# Reading an Interface One Substitution at a Time

An arginine stands out on this target. Its long, positively charged side chain sits on a helix among prolines and other small residues, and it invites a negatively charged partner. The target is a bacterial DUF1697 domain-containing protein, and the binder is an 85-residue minibinder. Every structure and every binding outcome here is computed; nothing has been measured.

Target sequence: MRKERRNVHMQTWIGLIRGIGPSTHPVMPLRALRDRLEAAGLKSTQSLLATGNFIFETNLPEQELQKLLNDTIRSFGLENNVILRRPEELAETAHRNPFADAASDRPAKLLVLFLPGKVVSTAEAAIAERAGPERFRVSGREVYIDYREGVARSKLSPAFLQRVLHQPGTARNWNTLVKLCEASHRRVG

Starting binder sequence: MSEALARYFAGFDEKEMREFIAFAFEQVEYGDNERNKKEAIEFLKELLKVNGERARRIFDEVKSSYDPDVREEVERRLRALERER

A model of the two together, with the target as the first chain:
């Protein structure tokens, strides 16, 4: 059997690394992570912002891609989770934003929480019970949170959200989401 | 440790400076523990020190994207570290 040569359908992915803190940066410089991901076989790898957002191309199935990302991060001595999205998923997340006024007037206070799995009704109810001035909307594997009076004074803290959602999520503000959509959309087409 | 951090930031280009400065503001605004906020400010101070006027200009540009109370808190924390020399 000859090795089959066929048009490889490379797909663009966005990797959102959870839990990047200040001390993570000198331990796992984002430039070095990009280089190791390229060496491991990801193509056209780009780091965007300092919160751990990566855009790249691969023909790997998602499960194998997840393992490659995990292993590469472990090569720095870290175990940060990575949440994967496709450009079309990210675009749909942006399109479904229920808070157009927040996107226009306070994009840094409009956060999208990305999750590996769907939000269950008990978690949604717990968020509704805790919310004060915030507006929120659950949509599949995302939670939109409009922190009208700012994130720092909110009872919808990262610790609270982690506790009620029971899965490792990571948030990005609207400005970051828009940048990711723009950067990944250029590659699709 | 300070020398290693200085060398790390000395390698930053303007995109990396802008991104790390924004990250530091976000740690102060969004962070849920004081250690991360302190580390963010310590690292920000070193980045500004190593990269001089260029980094200060980028810092001023980035901070304009944040609410006044966040700007003031970041500036306050930076000044507090400068006095600890």
């Amino acid at each position: 059997m000859r090795k089959e040569r066929r048009n490889v359908h490379m797909q663009t992915w966005i990797g959102l690394i959870r839990g990047i803190g200040p001390s993570t940066h000198p331990v796992m410089p984002l430039r070095a992570l990009r280089d190791r991901l390229e060496a491991a076989g990801l193509k056209s790898t780009q780091s965007l912002l300092a919160t751990g957002n990566f855009i790249f191309e691969t023909n790997l199935p998602e499960q194998e891609l997840q393992k490659l990302l995990n292993d590469t991060i472990r090569s720095f001595g870290l175990e940060n989770n990575v949440i994967l999205r496709r450009p079309e998923e990210l675009a749909e997340t942006a399109h479904r934003n229920p808070f157009a006024d927040a996107a226009s007037d306070r994009p840094a206070k409009l956060l999208v929480l990305f999750l590996p799995g769907k939000v269950v009704s008990t978690a949604e109810a717990a968020i509704a019970e805790r919310a004060g001035p915030e507006r929120f909307r659950v949509s599949g594997r995302e939670v939109y949170i409009d922190y009208r009076e700012g994130v720092a004074r909110s009872k919808l803290s990262p610790a609270f959200l982690q506790r009620v959602l029971h899965q490792p999520g990571t948030a990005r503000n609207w400005n970051t989401l828009v940048k990711l959509c723009e950067a990944s959309h250029r590659r699709v087409g | 440790m300070s020398e290693a951090l200085a060398r790390y930031f000395a390698g930053f280009d303007e995109k990396e400076m802008r991104e790390f400065i924004a990250f530091a503001f976000e740690q102060v605004e969004y962070g849920d523990n004081e250690r991360n906020k302190k580390e963010a400010i310590e690292f920000l101070k070193e980045l500004l020190k190593v990269n001089g006027e260029r980094a200060r200009r980028i810092f001023d540009e980035v901070k304009s994207s944040y609410d006044p109370d966040v700007r003031e808190e970041v500036e306050r924390r930076l000044r507090a570290l400068e006095r600890e020399r």

The arginine is target Arg31. In the starting model, binder Glu16 forms a salt bridge with it, and the backbone of binder Gly11 hydrogen-bonds to it. Nearby, binder Tyr8, Phe20, Phe23 and Phe43 cover target Pro22, His25 and Pro26, while binder Glu19 reaches target Leu49. This design is the first baseline. Each round changes the current baseline, which is replaced only when a variant is predicted to bind better.

## 1. p.Tyr8Trp + p.Phe43Tyr

Q: How would you characterise the impact of p.Tyr8Trp + p.Phe43Tyr on the bound state?

A: The bound state is predicted to be strongly destabilised, so the baseline stays. Tyr8, on helix 1, hydrogen-bonds to the backbone of target His25 and lies against His25, Pro26 and Pro29. Phe43, on helix 3, covers target Pro22, Ser23 and Pro26. The variant's modelled pose is too uncertain to show what replaces these contacts, and the pair cannot be separated here.

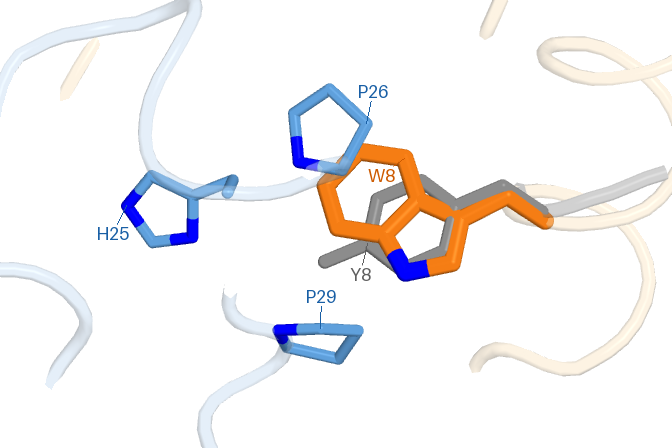
p.Tyr8Trp laid onto the earlier design's pose, with the old side chain gray, the new one orange, and target His25, Pro26 and Pro29 blue. Only one of the repeated predictions is pictured each time, with dashes for its possible hydrogen bonds; some don't hold up in repeat predictions, and the text doesn't count them.

## 2. p.Tyr8Leu + p.Glu29Val

Q: Say whether p.Tyr8Leu + p.Glu29Val raises binding.

A: It doesn't; predicted binding is about flat, and the baseline stays. Leu8 loses the hydrogen bond and the Pro26 contact but still rests on target His25 and Pro29. Position 29, on helix 2, only grazes target Ala152 before and after. Leucine's nonpolar side chain may preserve enough of the contact here, helped by Phe20 and Phe43, which gain contacts with target Ala50 and His25.

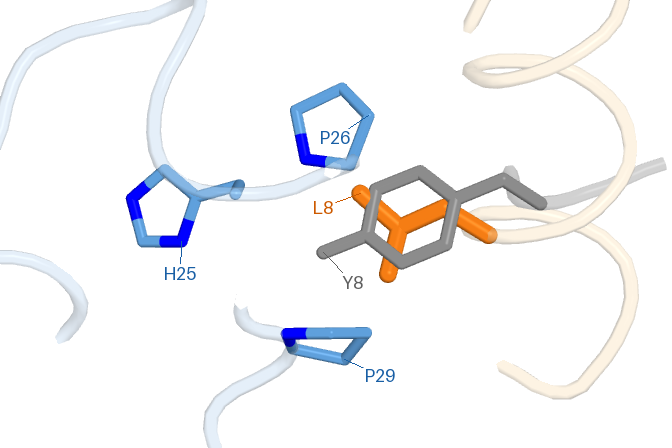
Close-up of p.Tyr8Leu beside target His25, Pro26 and Pro29.

## 3. p.Tyr8Asn + p.Phe23Leu

Q: We're worried p.Tyr8Asn + p.Phe23Leu might wreck binding. Should we be?

A: Yes, binding is predicted to worsen greatly, and the baseline stays. Asn8 has no lasting contact with the target. Leu23, on helix 2, keeps target Gly21, Pro22, His25 and Ala50 but loses Ile20 and Thr51. The binder also shifts, and Glu19 lets go of target Leu49. Both new side chains are smaller, which may leave the surface poorly covered, but the blame cannot be divided.

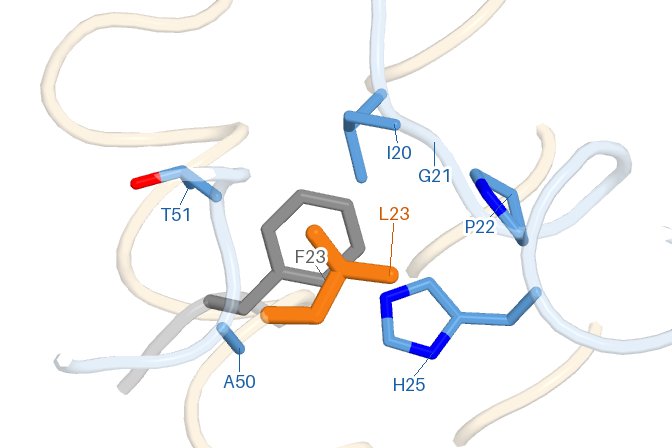
Close-up of p.Phe23Leu among target Ile20, Gly21, Pro22, His25, Ala50 and Thr51.

## 4. p.Asp32Trp + p.Asn33Tyr

Q: Is complex formation with the target favoured or disfavoured by p.Asp32Trp + p.Asn33Tyr?

A: Favoured, by prediction, and this variant becomes the new baseline. Both positions are in the loop after helix 2. Asp32 merely brushes target Pro158, whereas Trp32 covers Tyr147, Val151, Ser157 and Pro158 and hydrogen-bonds to the backbone of Val151. Tyr33 only skims target Ala159. A salt bridge from binder Asp67 to target Lys109 is lost. The broad aromatic surface of Trp32 probably helps, though the two changes arrive together.

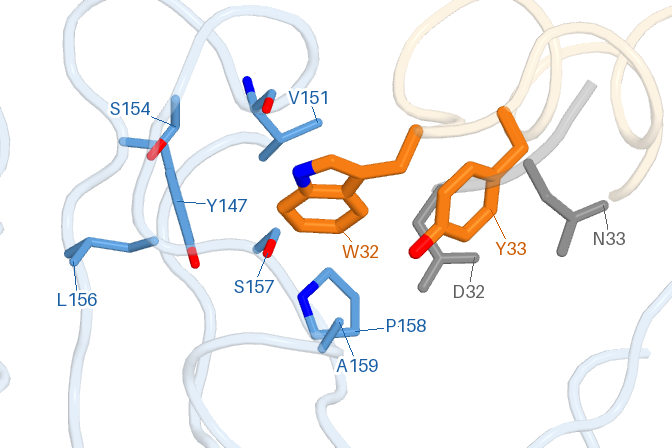
Close-up of p.Asp32Trp + p.Asn33Tyr near target Tyr147, Val151, Pro158 and Ala159.

## 5. p.Tyr8Trp

Q: How would you characterise the impact of p.Tyr8Trp on the bound state?

A: The bound state is predicted to be strongly destabilised, and the baseline stays. Trp8 still lies against target His25, Pro26 and Pro29, but the hydrogen bond to His25 is gone, as is a salt bridge between binder Asp13 and target Arg31. Leu8 also lacked that hydrogen bond in round 2 without a clear penalty, so tryptophan's extra bulk may be the larger problem.

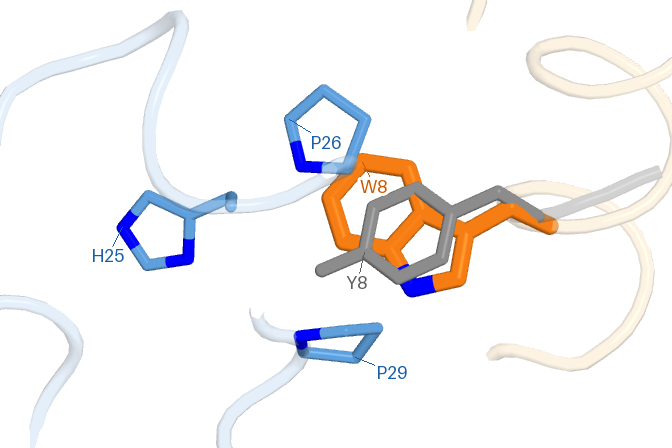
Close-up of p.Tyr8Trp beside target His25, Pro26 and Pro29.

## 6. p.Phe43Tyr

Q: Say whether p.Phe43Tyr raises binding.

A: It doesn't; predicted binding is about flat, and the baseline stays. Tyr43 touches the same target residues as Phe43: Pro22, Ser23 and Pro26. The ring remains and the added hydroxyl seems to be tolerated. Together with round 5, this points to Trp8 as the likelier source of the trouble in round 1.

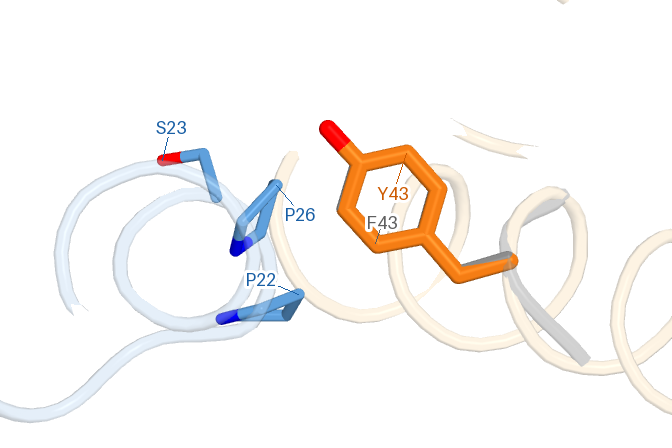
Close-up of p.Phe43Tyr beside target Pro22, Ser23 and Pro26.

## 7. p.Trp32Leu

Q: We're worried p.Trp32Leu might wreck binding. Should we be?

A: Yes, binding is predicted to worsen, and the baseline stays. Leu32 holds on to target Pro158 but gives up Tyr147, Val151 and Ser157, along with the hydrogen bond to the backbone of Val151. Leucine is probably too small to span this patch. With nothing else changed, the round isolates the preference for tryptophan over leucine.

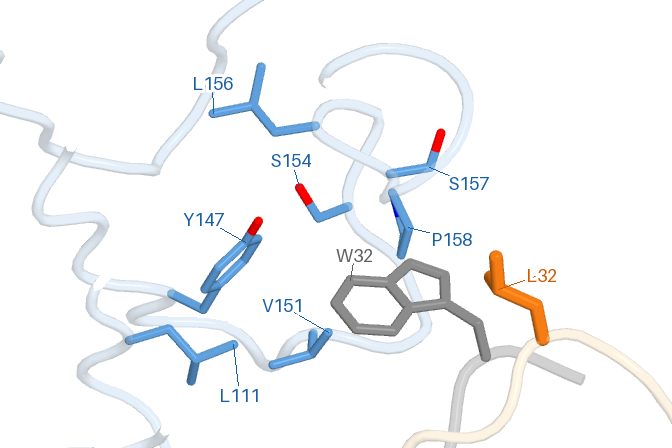
Close-up of p.Trp32Leu near target Tyr147, Val151, Ser157 and Pro158.

## 8. p.Phe12Arg + p.Tyr30Gln

Q: Is complex formation with the target favoured or disfavoured by p.Phe12Arg + p.Tyr30Gln?

A: Strongly disfavoured, by prediction, and the baseline stays. Phe12, in the loop after helix 1, only grazes target Arg31, and Arg12 finds no stable partner. Tyr30, on helix 2, covers target Ala108 and Val151, while Gln30 meets Leu49 in a shifted pose. Tyr8 loses His25 and Pro29. A second positive charge near Arg31 may be unwelcome, but this pair cannot prove it.

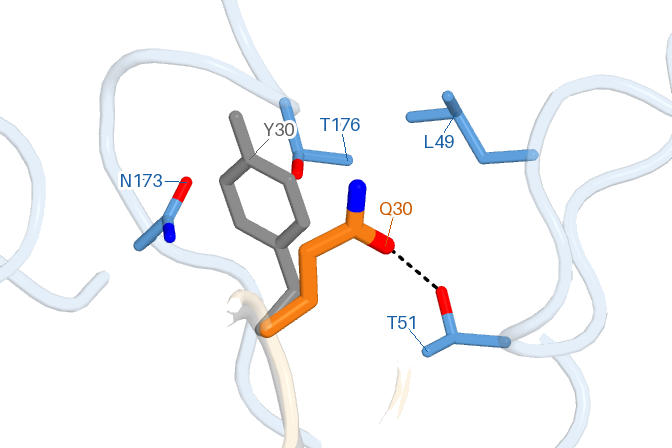
Close-up of p.Tyr30Gln with the old binder laid onto the new pose, near target Leu49, Thr51, Asn173 and Thr176.

## 9. p.Glu19Arg

Q: How would you characterise the impact of p.Glu19Arg on the bound state?

A: The bound state is predicted to be strongly destabilised, and the baseline stays. Glu19, on helix 2, hydrogen-bonds to the backbone of target Leu49 and lies against that residue. Arg19 abandons both contacts and crowds target Arg31, where two positive charges should repel. Binder Asp13 also loses its salt bridge with Arg31.

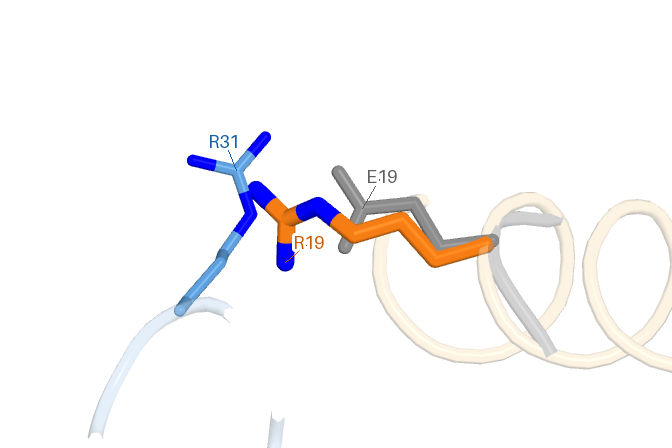
Close-up of p.Glu19Arg with the old binder laid onto the new pose, beside target Arg31.

## 10. p.Glu19Ile

Q: Say whether p.Glu19Ile raises binding.

A: It doesn't; it is predicted to lower it greatly, and the baseline stays. Ile19 makes no lasting contact, so both the hydrogen bond and the packing at target Leu49 disappear. Isoleucine's side chain cannot hydrogen-bond, which may be the main cost. Lys15 also loses its hydrogen bond to the backbone of target Ser47.

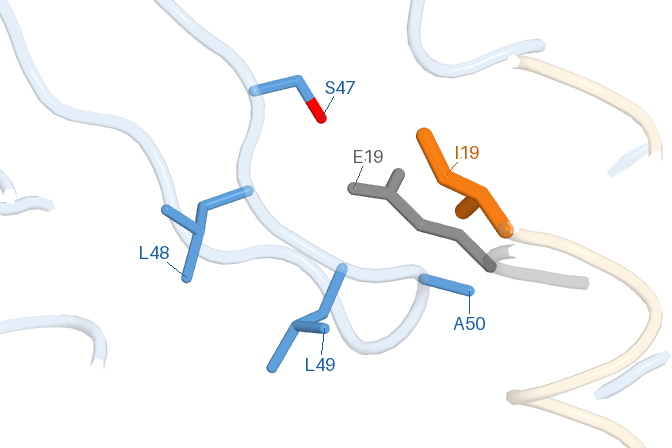
Close-up of p.Glu19Ile near target Ser47, Leu48, Leu49 and Ala50.

## 11. p.Phe20Ser + p.Phe43Arg

Q: We're worried p.Phe20Ser + p.Phe43Arg might wreck binding. Should we be?

A: Yes, binding is predicted to worsen greatly, and the baseline stays. Phe20, on helix 2, sits against target His25; Ser20 reaches nothing steadily. Arg43 keeps Pro22 but loses Ser23 and Pro26. The pose shifts, Tyr8 leaves His25, and Lys15 ends up near the like charge of Arg31. Replacing two aromatics with polar side chains probably weakens the greasy contact, though neither change can be singled out.

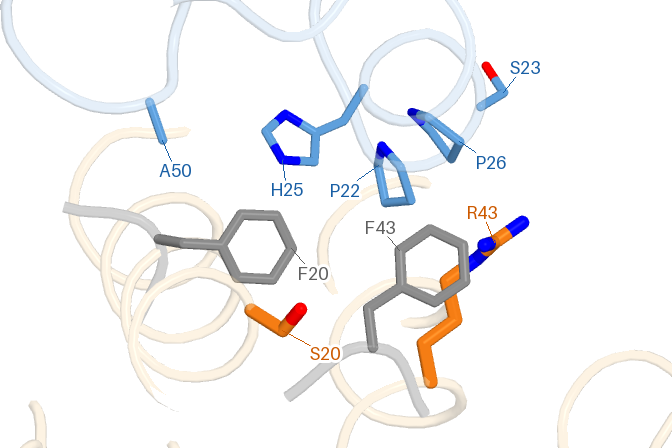
Close-up of p.Phe20Ser + p.Phe43Arg near target Pro22, Ser23, His25, Pro26 and Ala50.

## 12. p.Glu19Thr

Q: Is complex formation with the target favoured or disfavoured by p.Glu19Thr?

A: Strongly disfavoured, by prediction, and the baseline stays. Thr19 still touches target Leu49 and adds Ala50, yet the hydrogen bond to the backbone of Leu49 is missing. That loss is common to Arg19, Ile19 and Thr19, so it is a reasonable explanation for all three.

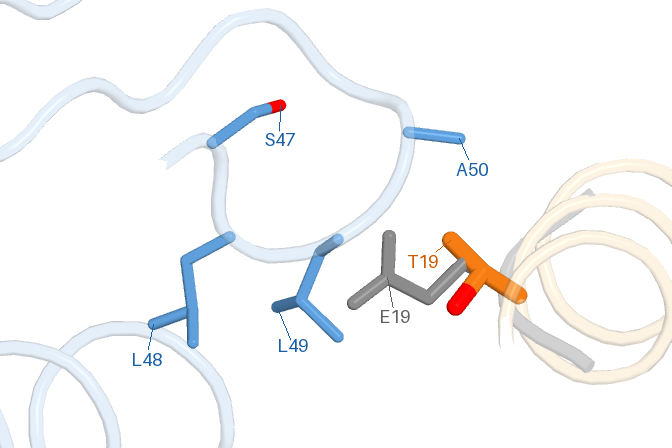
Close-up of p.Glu19Thr near target Ser47, Leu48, Leu49 and Ala50.

## 13. p.Tyr8Asn

Q: How would you characterise the impact of p.Tyr8Asn on the bound state?

A: The bound state is predicted to be strongly destabilised, and the baseline stays. Asn8 loses every steady contact with target His25, Pro26 and Pro29. The binder moves, Trp32 lands on target Leu113, Leu161 and Ala171, and Glu19 loses its hydrogen bond to Leu49. A small, polar side chain seems a poor substitute here, even without the Phe23 change of round 3.

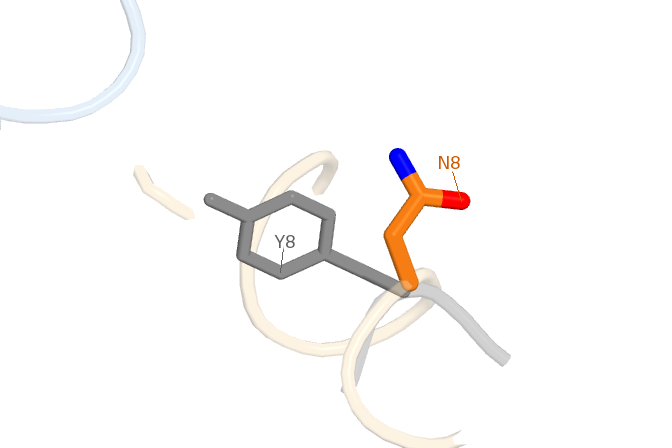
Close-up of p.Tyr8Asn with the old binder laid onto the new pose, where no target residue is near enough to be drawn.

## 14. p.Glu16Phe + p.Glu39Ala

Q: Say whether p.Glu16Phe + p.Glu39Ala raises binding.

A: It doesn't; it is predicted to lower it greatly, and the baseline stays. Glu16, on helix 2, forms the salt bridge with target Arg31, and Glu39, on helix 3, rests on target Pro22. The new pose is too uncertain to read. Phenylalanine has no charge to offer Arg31, a plausible cause, but the pair remains unresolved.

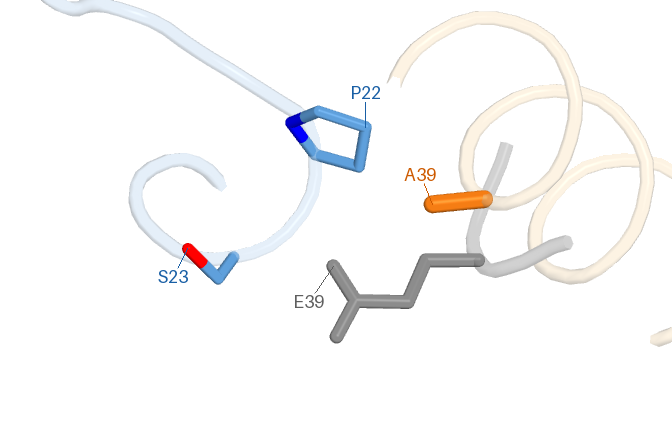
Close-up of p.Glu39Ala near target Pro22 and Ser23.

## 15. p.Phe43Leu

Q: We're worried p.Phe43Leu might wreck binding. Should we be?

A: No, it seems to leave predicted binding about where it was, and the baseline stays. Leu43 keeps target Pro22 and Pro26 and loses only Ser23. Contact with the two prolines apparently needs a sizeable, largely nonpolar side chain more than it needs a ring.

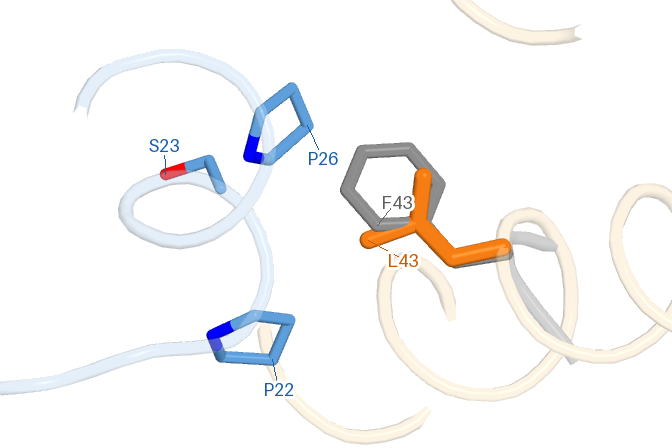
Close-up of p.Phe43Leu beside target Pro22, Ser23 and Pro26.

## 16. p.Leu5Trp + p.Glu16Phe

Q: Is complex formation with the target favoured or disfavoured by p.Leu5Trp + p.Glu16Phe?

A: Strongly disfavoured, by prediction, and the baseline stays. Trp5, on helix 1, still meets target Pro26 as Leu5 does. Phe16 merely skims Arg31, and the salt bridge is gone. The pose shifts, and Tyr8 loses His25. Losing the negative charge opposite Arg31 may matter most, but Trp5 cannot be cleared.

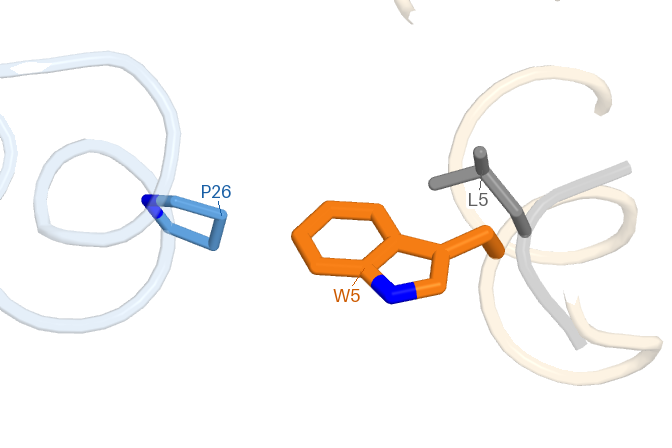
Close-up of p.Leu5Trp with the old binder laid onto the new pose, beside target Pro26.

## 17. p.Tyr30Asn

Q: How would you characterise the impact of p.Tyr30Asn on the bound state?

A: The bound state is predicted to be stabilised, and this variant becomes the new baseline. Tyr30 lies against target Ala108 and Val151, whereas Asn30 only brushes Ala108, Lys109 and Val151. Fewer firm contacts accompany a better prediction, so the contacts do not explain the gain.

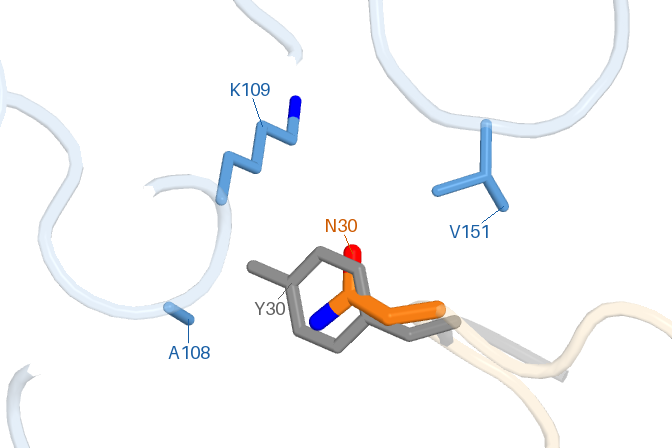
Close-up of p.Tyr30Asn near target Ala108, Lys109 and Val151.

## 18. p.Phe20Tyr

Q: Say whether p.Phe20Tyr raises binding.

A: It doesn't; it is predicted to lower it, and the baseline stays. Tyr20 keeps target His25 and even gains a hydrogen bond to the backbone of Pro22. The listed contacts do not account for the loss, a reminder that an extra hydrogen bond need not mean better predicted binding.

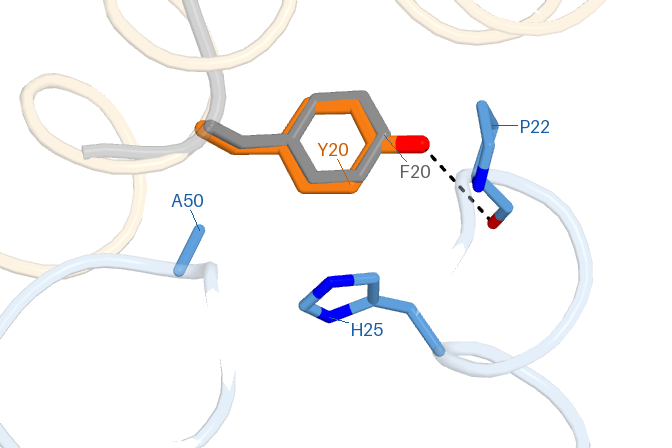
Close-up of p.Phe20Tyr near target Pro22, His25 and Ala50.

## The final design

The best design overall is the variant from round 17, which carries p.Tyr30Asn, p.Asp32Trp and p.Asn33Tyr relative to the start. It is predicted to bind better than the starting design.

Final binder sequence: MSEALARYFAGFDEKEMREFIAFAFEQVENGWYERNKKEAIEFLKELLKVNGERARRIFDEVKSSYDPDVREEVERRLRALERER

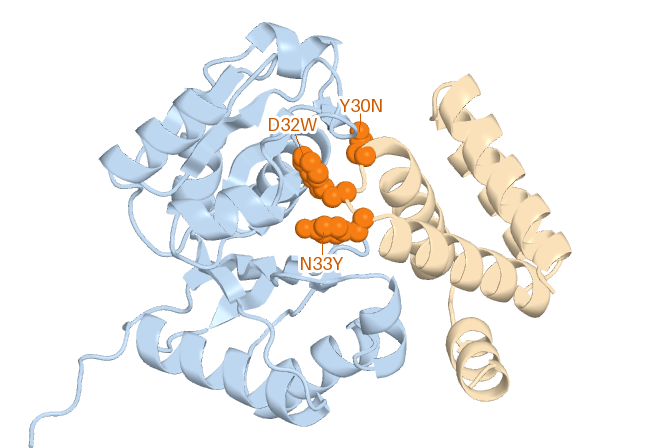
The whole final complex, with the target pale blue, the binder pale orange, and the side chains that differ from the start as orange spheres.

## What this target wants from a binder

The predictions favor tyrosine at binder position 8, against target His25, Pro26 and Pro29. Tryptophan and asparagine both fare far worse there; leucine held level, but only alongside another change. They also favor glutamate at 19, hydrogen-bonded to the backbone of target Leu49: arginine, isoleucine and threonine all fail badly in computation.

Position 43 needs a sizeable, largely nonpolar side chain over target Pro22 and Pro26, and phenylalanine, tyrosine and leucine look interchangeable. Position 20 prefers phenylalanine to tyrosine. In the loop, tryptophan at 32 suits the patch around target Val151 and Pro158 better than leucine does. Asparagine beats tyrosine at 30, for reasons the contacts leave open.

Some lessons stay tentative because the edits came in pairs: keep glutamate at 16 facing target Arg31, keep phenylalanine at 23, and avoid adding positive charge near Arg31 at position 12. At position 19, where arginine was tried alone, that last warning is firmer.